A minibinder for a hemerythrin domain protein from Lacisediminimonas

The target was a hemerythrin domain-containing protein from Lacisediminimonas, possibly just one domain of the full protein. Its site was a largely helical surface, where acidic and basic side chains lay among hydrophobic patches, bordered by loops.

Target sequence: MPKHPSPHATSEIMRTLDEDHDKILALFDEFERIRHHADDETLQTLVETACTELIIHAQVEEEFFYPALMEALGSTDPIEEALVEHNVARQLIGELESMQPGDHCYSARFHVLGQYVRHHIDEERRRIFPQLPGAELDAGALAADLRHRRDALRGEFGLPDSGYEEEFGQRKGQLNSLLRH

The starting minibinder had 74 residues, arranged as an N-terminal loop and three helices: RFFFLFDPDDPDDPRGRMRRRRIEAIETLRERLRKRGESSGKSEIVAEAIERYERDGNAAYLIELVRLIEKLKR

The predicted pose of the binder on its target:
């Protein structure tokens, strides 16, 4: 095994995490677009889905990504700050889980969670991801562990385990047909 | 240890509550969209959109389902 990860394996780690990041941010963006006019059921579905995706993503990072980085690079300020940010996010998610739309500050709590999550993702991309090429990691094994754990957690949280993923091209045709009618 | 309200060893594990809450919200949306789809004559499009979201749980499909809800409002 090489001591330094290949550029392709390092890119696979970042792509795996960024797939989750992009989905989560898109859910927060959609909530902000509709929060003042959507019905409670729509808002609740967005909030519950985003919170579930966040919990899964955070757990995968805590079990595999951050420990691998800490072993290779040591505990650094960006990694320690990211762990604290995960704690804050979990606290807000726990509060939302015990609430319903219409409860005092429900939408405000999700809004604040979204601001915190966006900050966290931006900092991770800016300060942590650039350290990966120089880290002494088995990047292929790490990428596989991230994906396997994510799939297992999706099952545990009751999200569909369809394996349906848009690779290239096919997704747009199906969705565009639905939207044009 | 994080300030984590979700403990898998707790018999009242919030994962089960999160799963139930999400499923309940989806079922409520399904019934609302079925009614709107029938009144607008677009029940097949609605059924297909709901099926895609339920099959994948994919954020993009949820966002497009939300957009369909807006188009069906009067």
């Amino acid at each position: 095994m090489p001591k330094h990860p290949s550029p392709h394996a390092t890119s696979e780690i970042m792509r795996t995490l960024d797939e989750d990041h992009d989905k989560i941010l898109a859910l927060f963006d959609e909530f902000e677009r509709i929060r003042h006019h959507a019905d409670d059921e729509t808002l609740q579905t967005l909030v519950e889905t985003a919170c579930t995706e966040l919990i899964i993503h955070a757990q995968v990072e805590e079990e595999f990504f951050y420990p691998a980085l800490m072993e290779a690079l040591g505990s650094t300020d960006p990694i320690e700050e990211a762990l604290v940010e995960h704690n804050v996010a979990r606290q807000l998610i726990g509060e939302l889980e015990s609430m319903q739309p219409g409860d005092h500050c429900y939408s405000a709590r999700f809004h604040v969670l979204g601001q915190y999550v966006r900050h966290h993702i931006d900092e991770e991309r800016r300060r942590i991801f650039p350290q990966l090429p120089g880290a002494e990691l088995d990047a292929g094994a790490l990428a596989a562990d991230l994906r396997h754990r994510r799939d297992a957690l999706r099952g545990e949280f009751g999200l569909p385990d369809s394996g349906y993923e848009e690779e290239f091209g096919q997704r747009k045709g199906q969705l565009n047909s639905l939207l044009r009618h | 240890r994080f300030f984590f309200l979700f403990d898998p060893d707790d018999p009242d594990d919030p994962r089960g509550r999160m799963r139930r809450r999400r499923i309940e919200a989806i079922e409520t949306l399904r019934e609302r969209l079925r009614k709107r789809g029938e009144s607008s004559g677009k029940s097949e499009i609605v059924a297909e959109a709901i099926e895609r979201y339920e099959r994948d749980g994919n954020a993009a499909y949820l966002i497009e389902l939300v957009r369909l809800i807006e188009k069906l409002k009067r």

Every structure and every statement about binding here came from computation, with nothing measured at the bench. Each variant was made from, and compared with, the best design so far, called the template.

The first replacement, V66→L in the binder's third helix, was expected to weaken the complex. Valine had nestled among the target's E30, I34, T42 and L46, whereas the leucine variant could not be placed reliably. The longer side chain may have crowded a space suited to valine, which was retained.

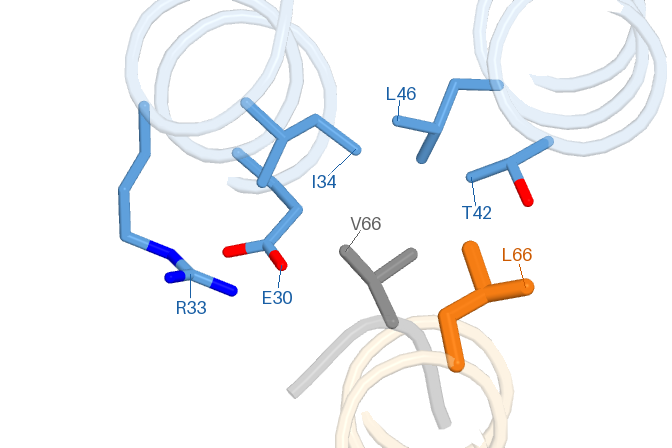
V66→L near the target's E30, I34, T42 and L46, with the old side chain gray, the new one orange and target residues blue. Each close-up shows one of several predicted models, with close polar atoms joined by dashes; the discussion ignores those that don't recur across predictions.

With F4→W in the binder's N-terminal loop, the predicted hold on the target tightened. Phenylalanine had rested against the target's R90. Tryptophan kept that contact, reached I55, A58, Q59, E62 and H86, and hydrogen-bonded to E62. Its broader ring and indole NH plausibly suited this partly polar patch, although the whole pose also shifted, making and breaking contacts elsewhere. This variant became the template.

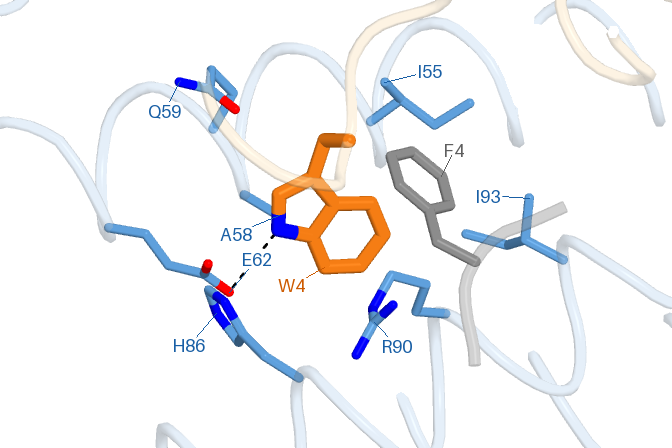
F4→W with the target's I55, Q59, E62, H86 and R90, the old binder overlaid on the new pose.

For M18→L in the first helix, computed affinity fell far below the template's. Methionine had lain against the target's E48, C51 and E97, and with leucine no dependable pose emerged. Leucine is similarly hydrophobic but branched and less flexible, which may have mattered in this particular template. Methionine stayed.

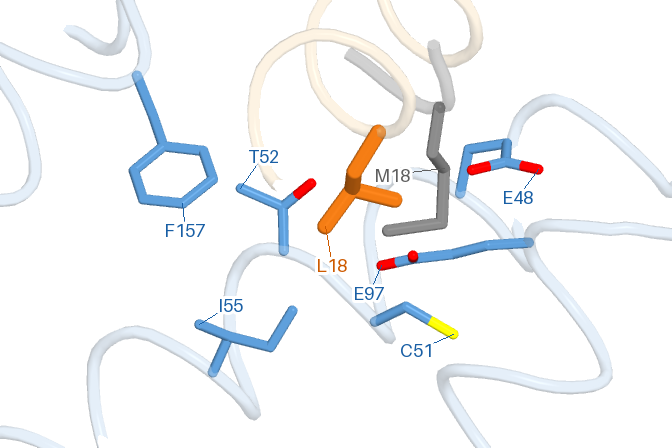
M18→L beside the target's E48, C51, E97 and F157.

Together, R1→Q at the N-terminus and K71→V in the third helix were expected to weaken the complex greatly. The binder's R1 had no persistent partner, but K71 had lain against the target's L179 and H181 and hydrogen-bonded to the backbone of L178, L179 and H181. Valine cannot make those side-chain bonds, a possible reason the placement became uncertain. Neither replacement was tested alone, and both were dropped.

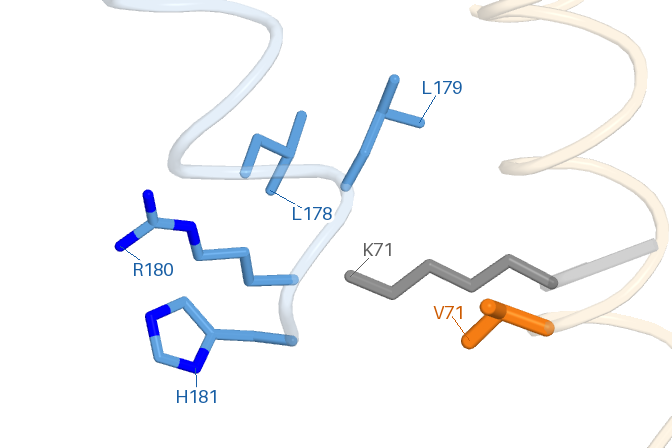
K71→V near the target's L178, L179 and H181, the variant overlaid on the earlier pose.

Pairing F2→I in the N-terminal loop with R67→K in the third helix made the predicted hold much looser. The binder's F2 had touched the target's Q59 and E63, while isoleucine found no lasting contact. R67 had formed a salt bridge with the target's E30, despite the like charge of R33 nearby. Lysine lost that bridge and sat near another positive target residue, K172. Either loss could have contributed, and the template stood.

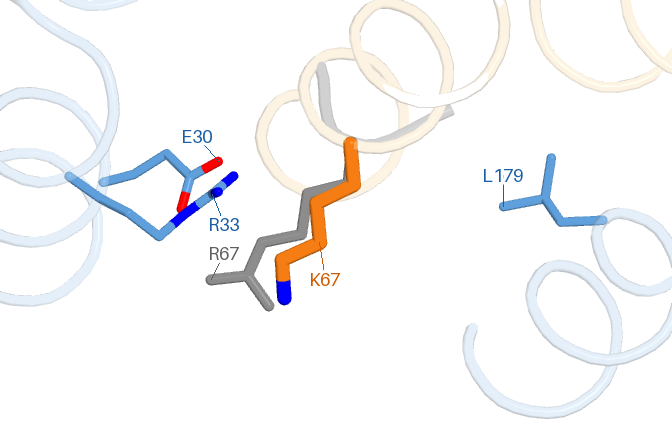
R67→K with the target's E30, R33 and L179.

The combination of M18→N and A25→H, both in the first helix, brought a large decline in computed affinity. The model gave no trustworthy arrangement of the complex. Asparagine put a short polar group where methionine had met the target's C51, and histidine added bulk where alanine had sat against Q44. Both were plausible liabilities that could not be separated, and neither was kept.

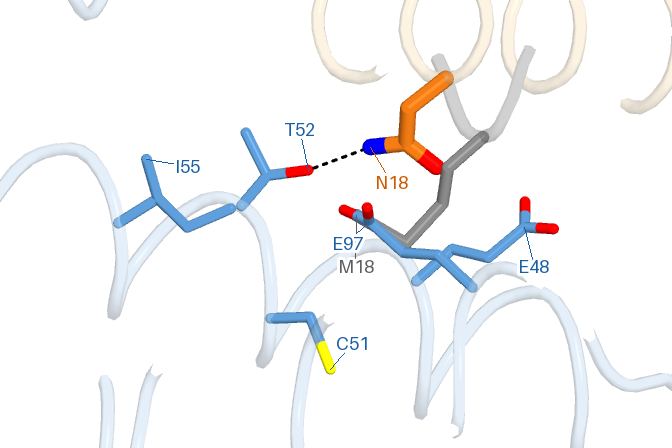
M18→N among the target's E48, C51, I55 and E97.

R21→K in the first helix, with I69→Y in the third, was expected to strengthen the complex. Lysine preserved arginine's salt bridge to the target's E48 and its hydrogen bonds to the backbone of E97 and M99. The binder's I69 had made no consistent contact, whereas tyrosine hydrogen-bonded to the target's D39. That bond was an appealing explanation, but the replacements came together and other contacts moved, with the binder's W4 losing I55, A58 and Q59. Both were carried forward.

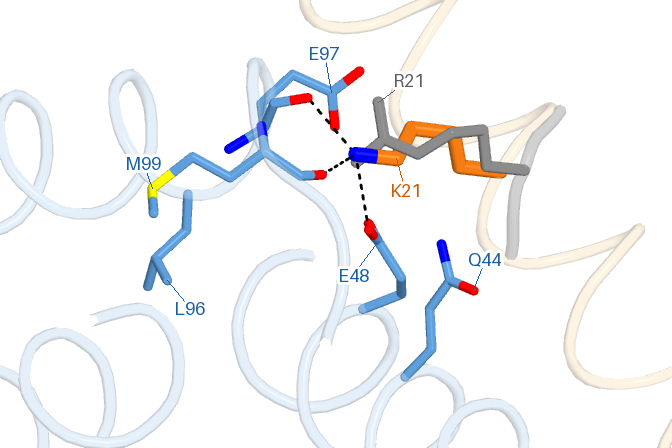
R21→K facing the target's E48, E97 and M99.

After I63→L in the third helix, the modelled hold was looser. Both side chains met the target's A26, L27 and E30, so the local contacts did not explain the result. Farther away, the binder's I45 lost the target's L175, and the binder's E48 lost its salt bridge to R171, perhaps reflecting a small change in seating. Isoleucine was retained.

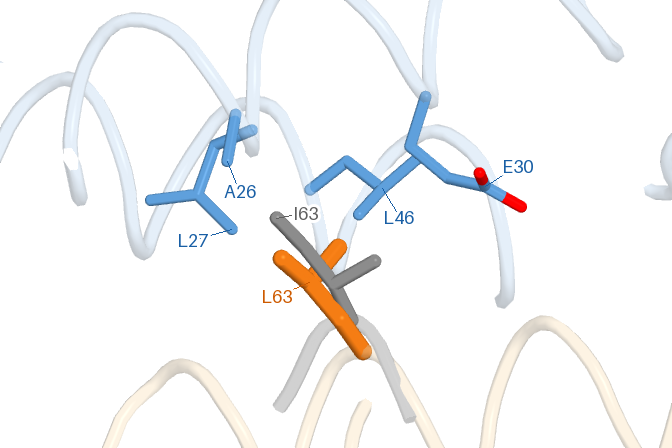
I63→L against the target's A26, L27, E30 and L46.

With A25→K in the first helix and R67→K in the third, predicted affinity dropped steeply. Alanine had sat close against the target's Q44 and T45, its backbone hydrogen-bonded to T45, probably leaving little room for lysine. The other replacement again removed the arginine paired with the target's E30. No credible pose remained to show which mattered more, and both were discarded.

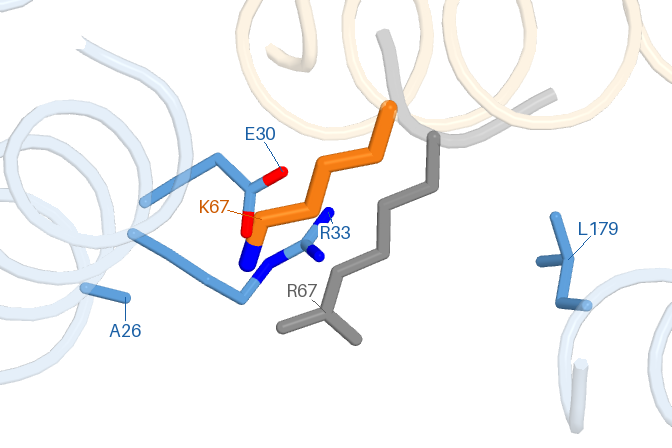
R67→K near the target's E30 and R33, the variant overlaid on the earlier pose.

A60→D, early in the third helix, was expected to give a stronger complex. Alanine had no regular partner, while aspartate lay against the target's K23. A carboxylate beside a lysine is electrostatically favorable, which may explain the gain, although no salt bridge was assigned to it at this stage. The binder's E48 lost its bridge to the target's R171, but the variant became the template nonetheless.

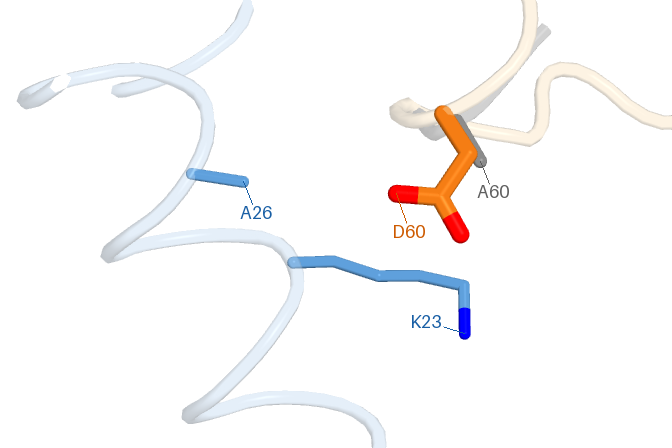
A60→D beside the target's K23 and A26.

R67→L, alone in the third helix, left the predicted hold far looser. Leucine removed the repulsion from the target's R33 but also the salt bridge to E30, and the binder no longer docked convincingly. Taken with the lysine variants, this suggested that arginine's reach and guanidinium group were worth the nearby like charge. Arginine stayed.

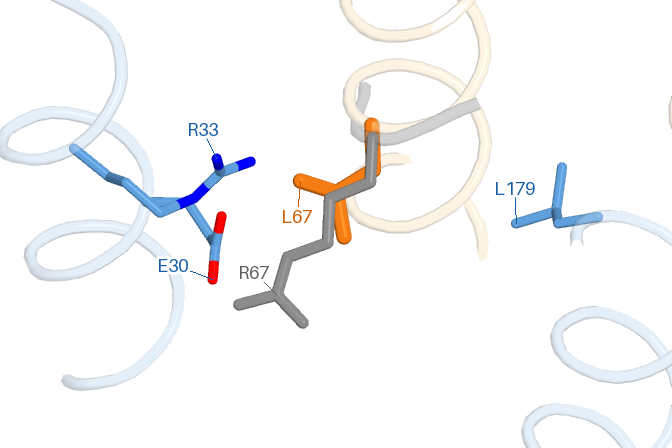
R67→L near the target's E30, R33 and L179.

For R19→K in the first helix and E51→A in the second, computed affinity was about the same as the template's. Lysine leaned on the target's F157 as arginine had, presumably because both offer an aliphatic stem. Neither glutamate nor alanine at binder position 51 engaged the target steadily. The pair was not adopted.

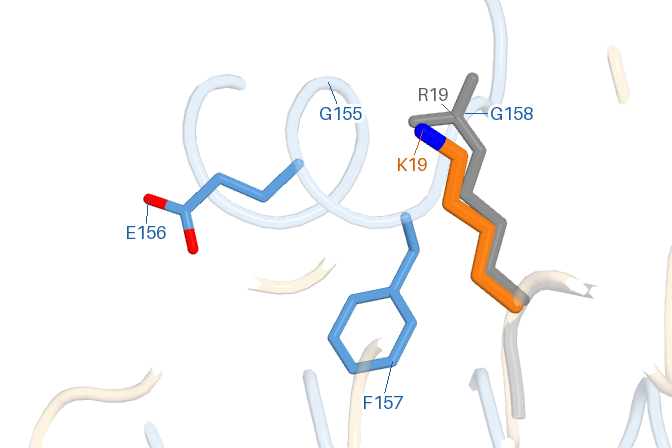
R19→K alongside the target's E156, F157 and G158.

R17→V with M18→L, neighbors in the first helix, was expected to weaken the complex severely. The binder's R17 had formed a salt bridge with the target's E97, and M18 had touched C51, I55 and E97. Valine gave up the charge and is a poor helix former, but leucine had already fared badly alone, so blame could not be assigned. The variant's pose was unresolved, and the template was kept.

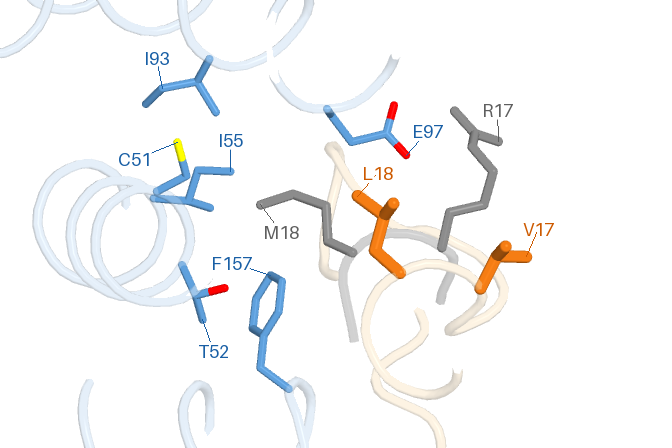
M18→L and R17→V near the target's C51, I55 and E97, the variant overlaid on the earlier pose.

Combining R17→K in the first helix with R55→A in the second left the predicted hold neither tighter nor looser. Lysine lost the salt bridge to the target's E97. The binder's R55 had only grazed P160, while alanine settled against Y164, and W4 picked up the target's G94. Either the bridge was dispensable or the new contacts compensated. The template was unchanged.

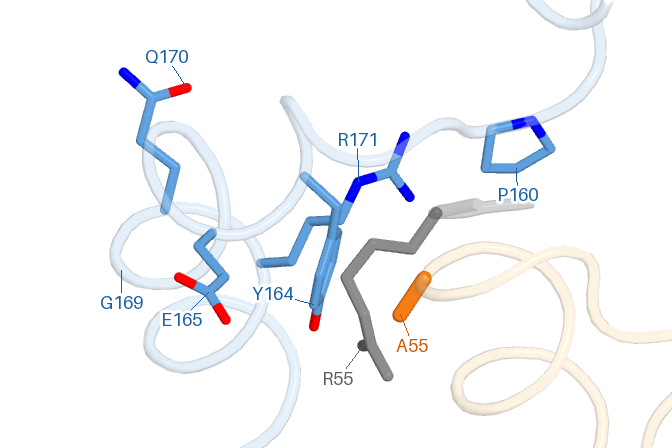
R55→A near the target's P160, Y164 and E165.

M18→L in the first helix, paired with D56→T in the second, improved computed affinity over the template. Methionine had touched the target's C51, I55 and E97, whereas leucine fitted among E48, C51, T52, E97 and F157. Threonine, like the aspartate before it, only brushed the target's R154 and P160, now also D161. The binder's E51 and R52 gained contact with the target's F168, and its E48 hydrogen-bonded to the backbone of Q170. Removing a negative charge near D161 may have helped that loop settle and allowed a seating that suited leucine. Given leucine's earlier failures, the gain seemed to depend on context, and threonine was never tested alone. Both were kept.

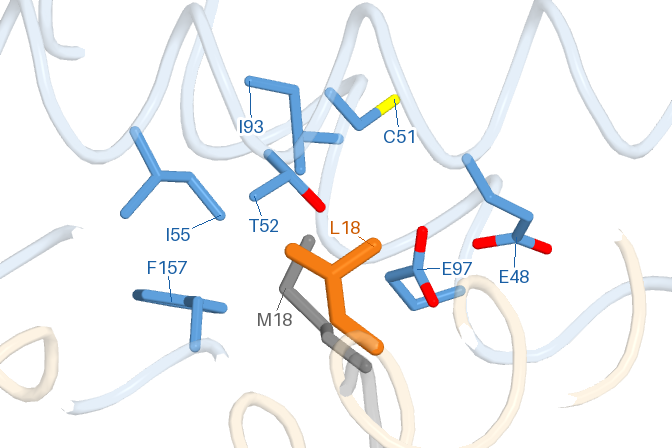
M18→L among the target's E48, C51, T52, E97 and F157.

That variant was the best overall, with a confidently modelled interface and predicted binding far better than the start's. It carried F4→W, M18→L, R21→K, D56→T, A60→D and I69→Y.

Final sequence: RFFWLFDPDDPDDPRGRLRRKRIEAIETLRERLRKRGESSGKSEIVAEAIERYERTGNADYLIELVRLYEKLKR

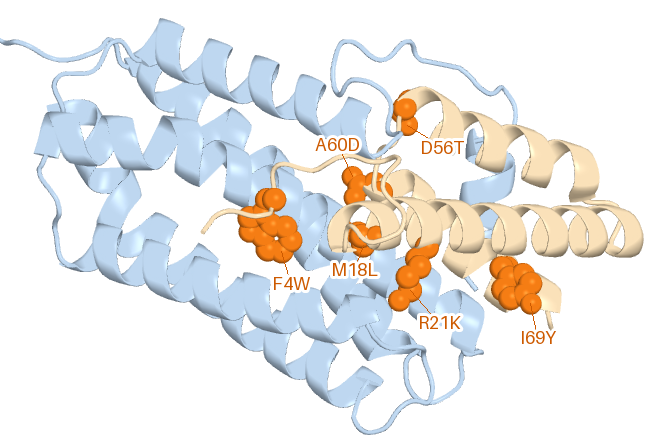
The final complex, target pale blue and binder pale orange, with side chains that differ from the start as orange spheres.

For this target, the predictions favored a binder with tryptophan at position 4 against the target's I55 and R90, and a hydrophobic residue at 18 by C51, where leucine helped only alongside T56. They favored a positive side chain at binder position 21 for the target's E48, and a small one at 25 against T45. The binder's third helix did best with aspartate at 60 for K23, isoleucine at 63 and valine at 66 for the target's helical face, and arginine at 67 for E30. With less certainty, it favored tyrosine at 69 for D39 and lysine at 71 for the target's C-terminal backbone. The changes to avoid were leucine at binder positions 63 or 66 and the loss of R67, and, on evidence from paired replacements only, bulk at 25, asparagine at 18, isoleucine at 2 and valine at 17 or 71.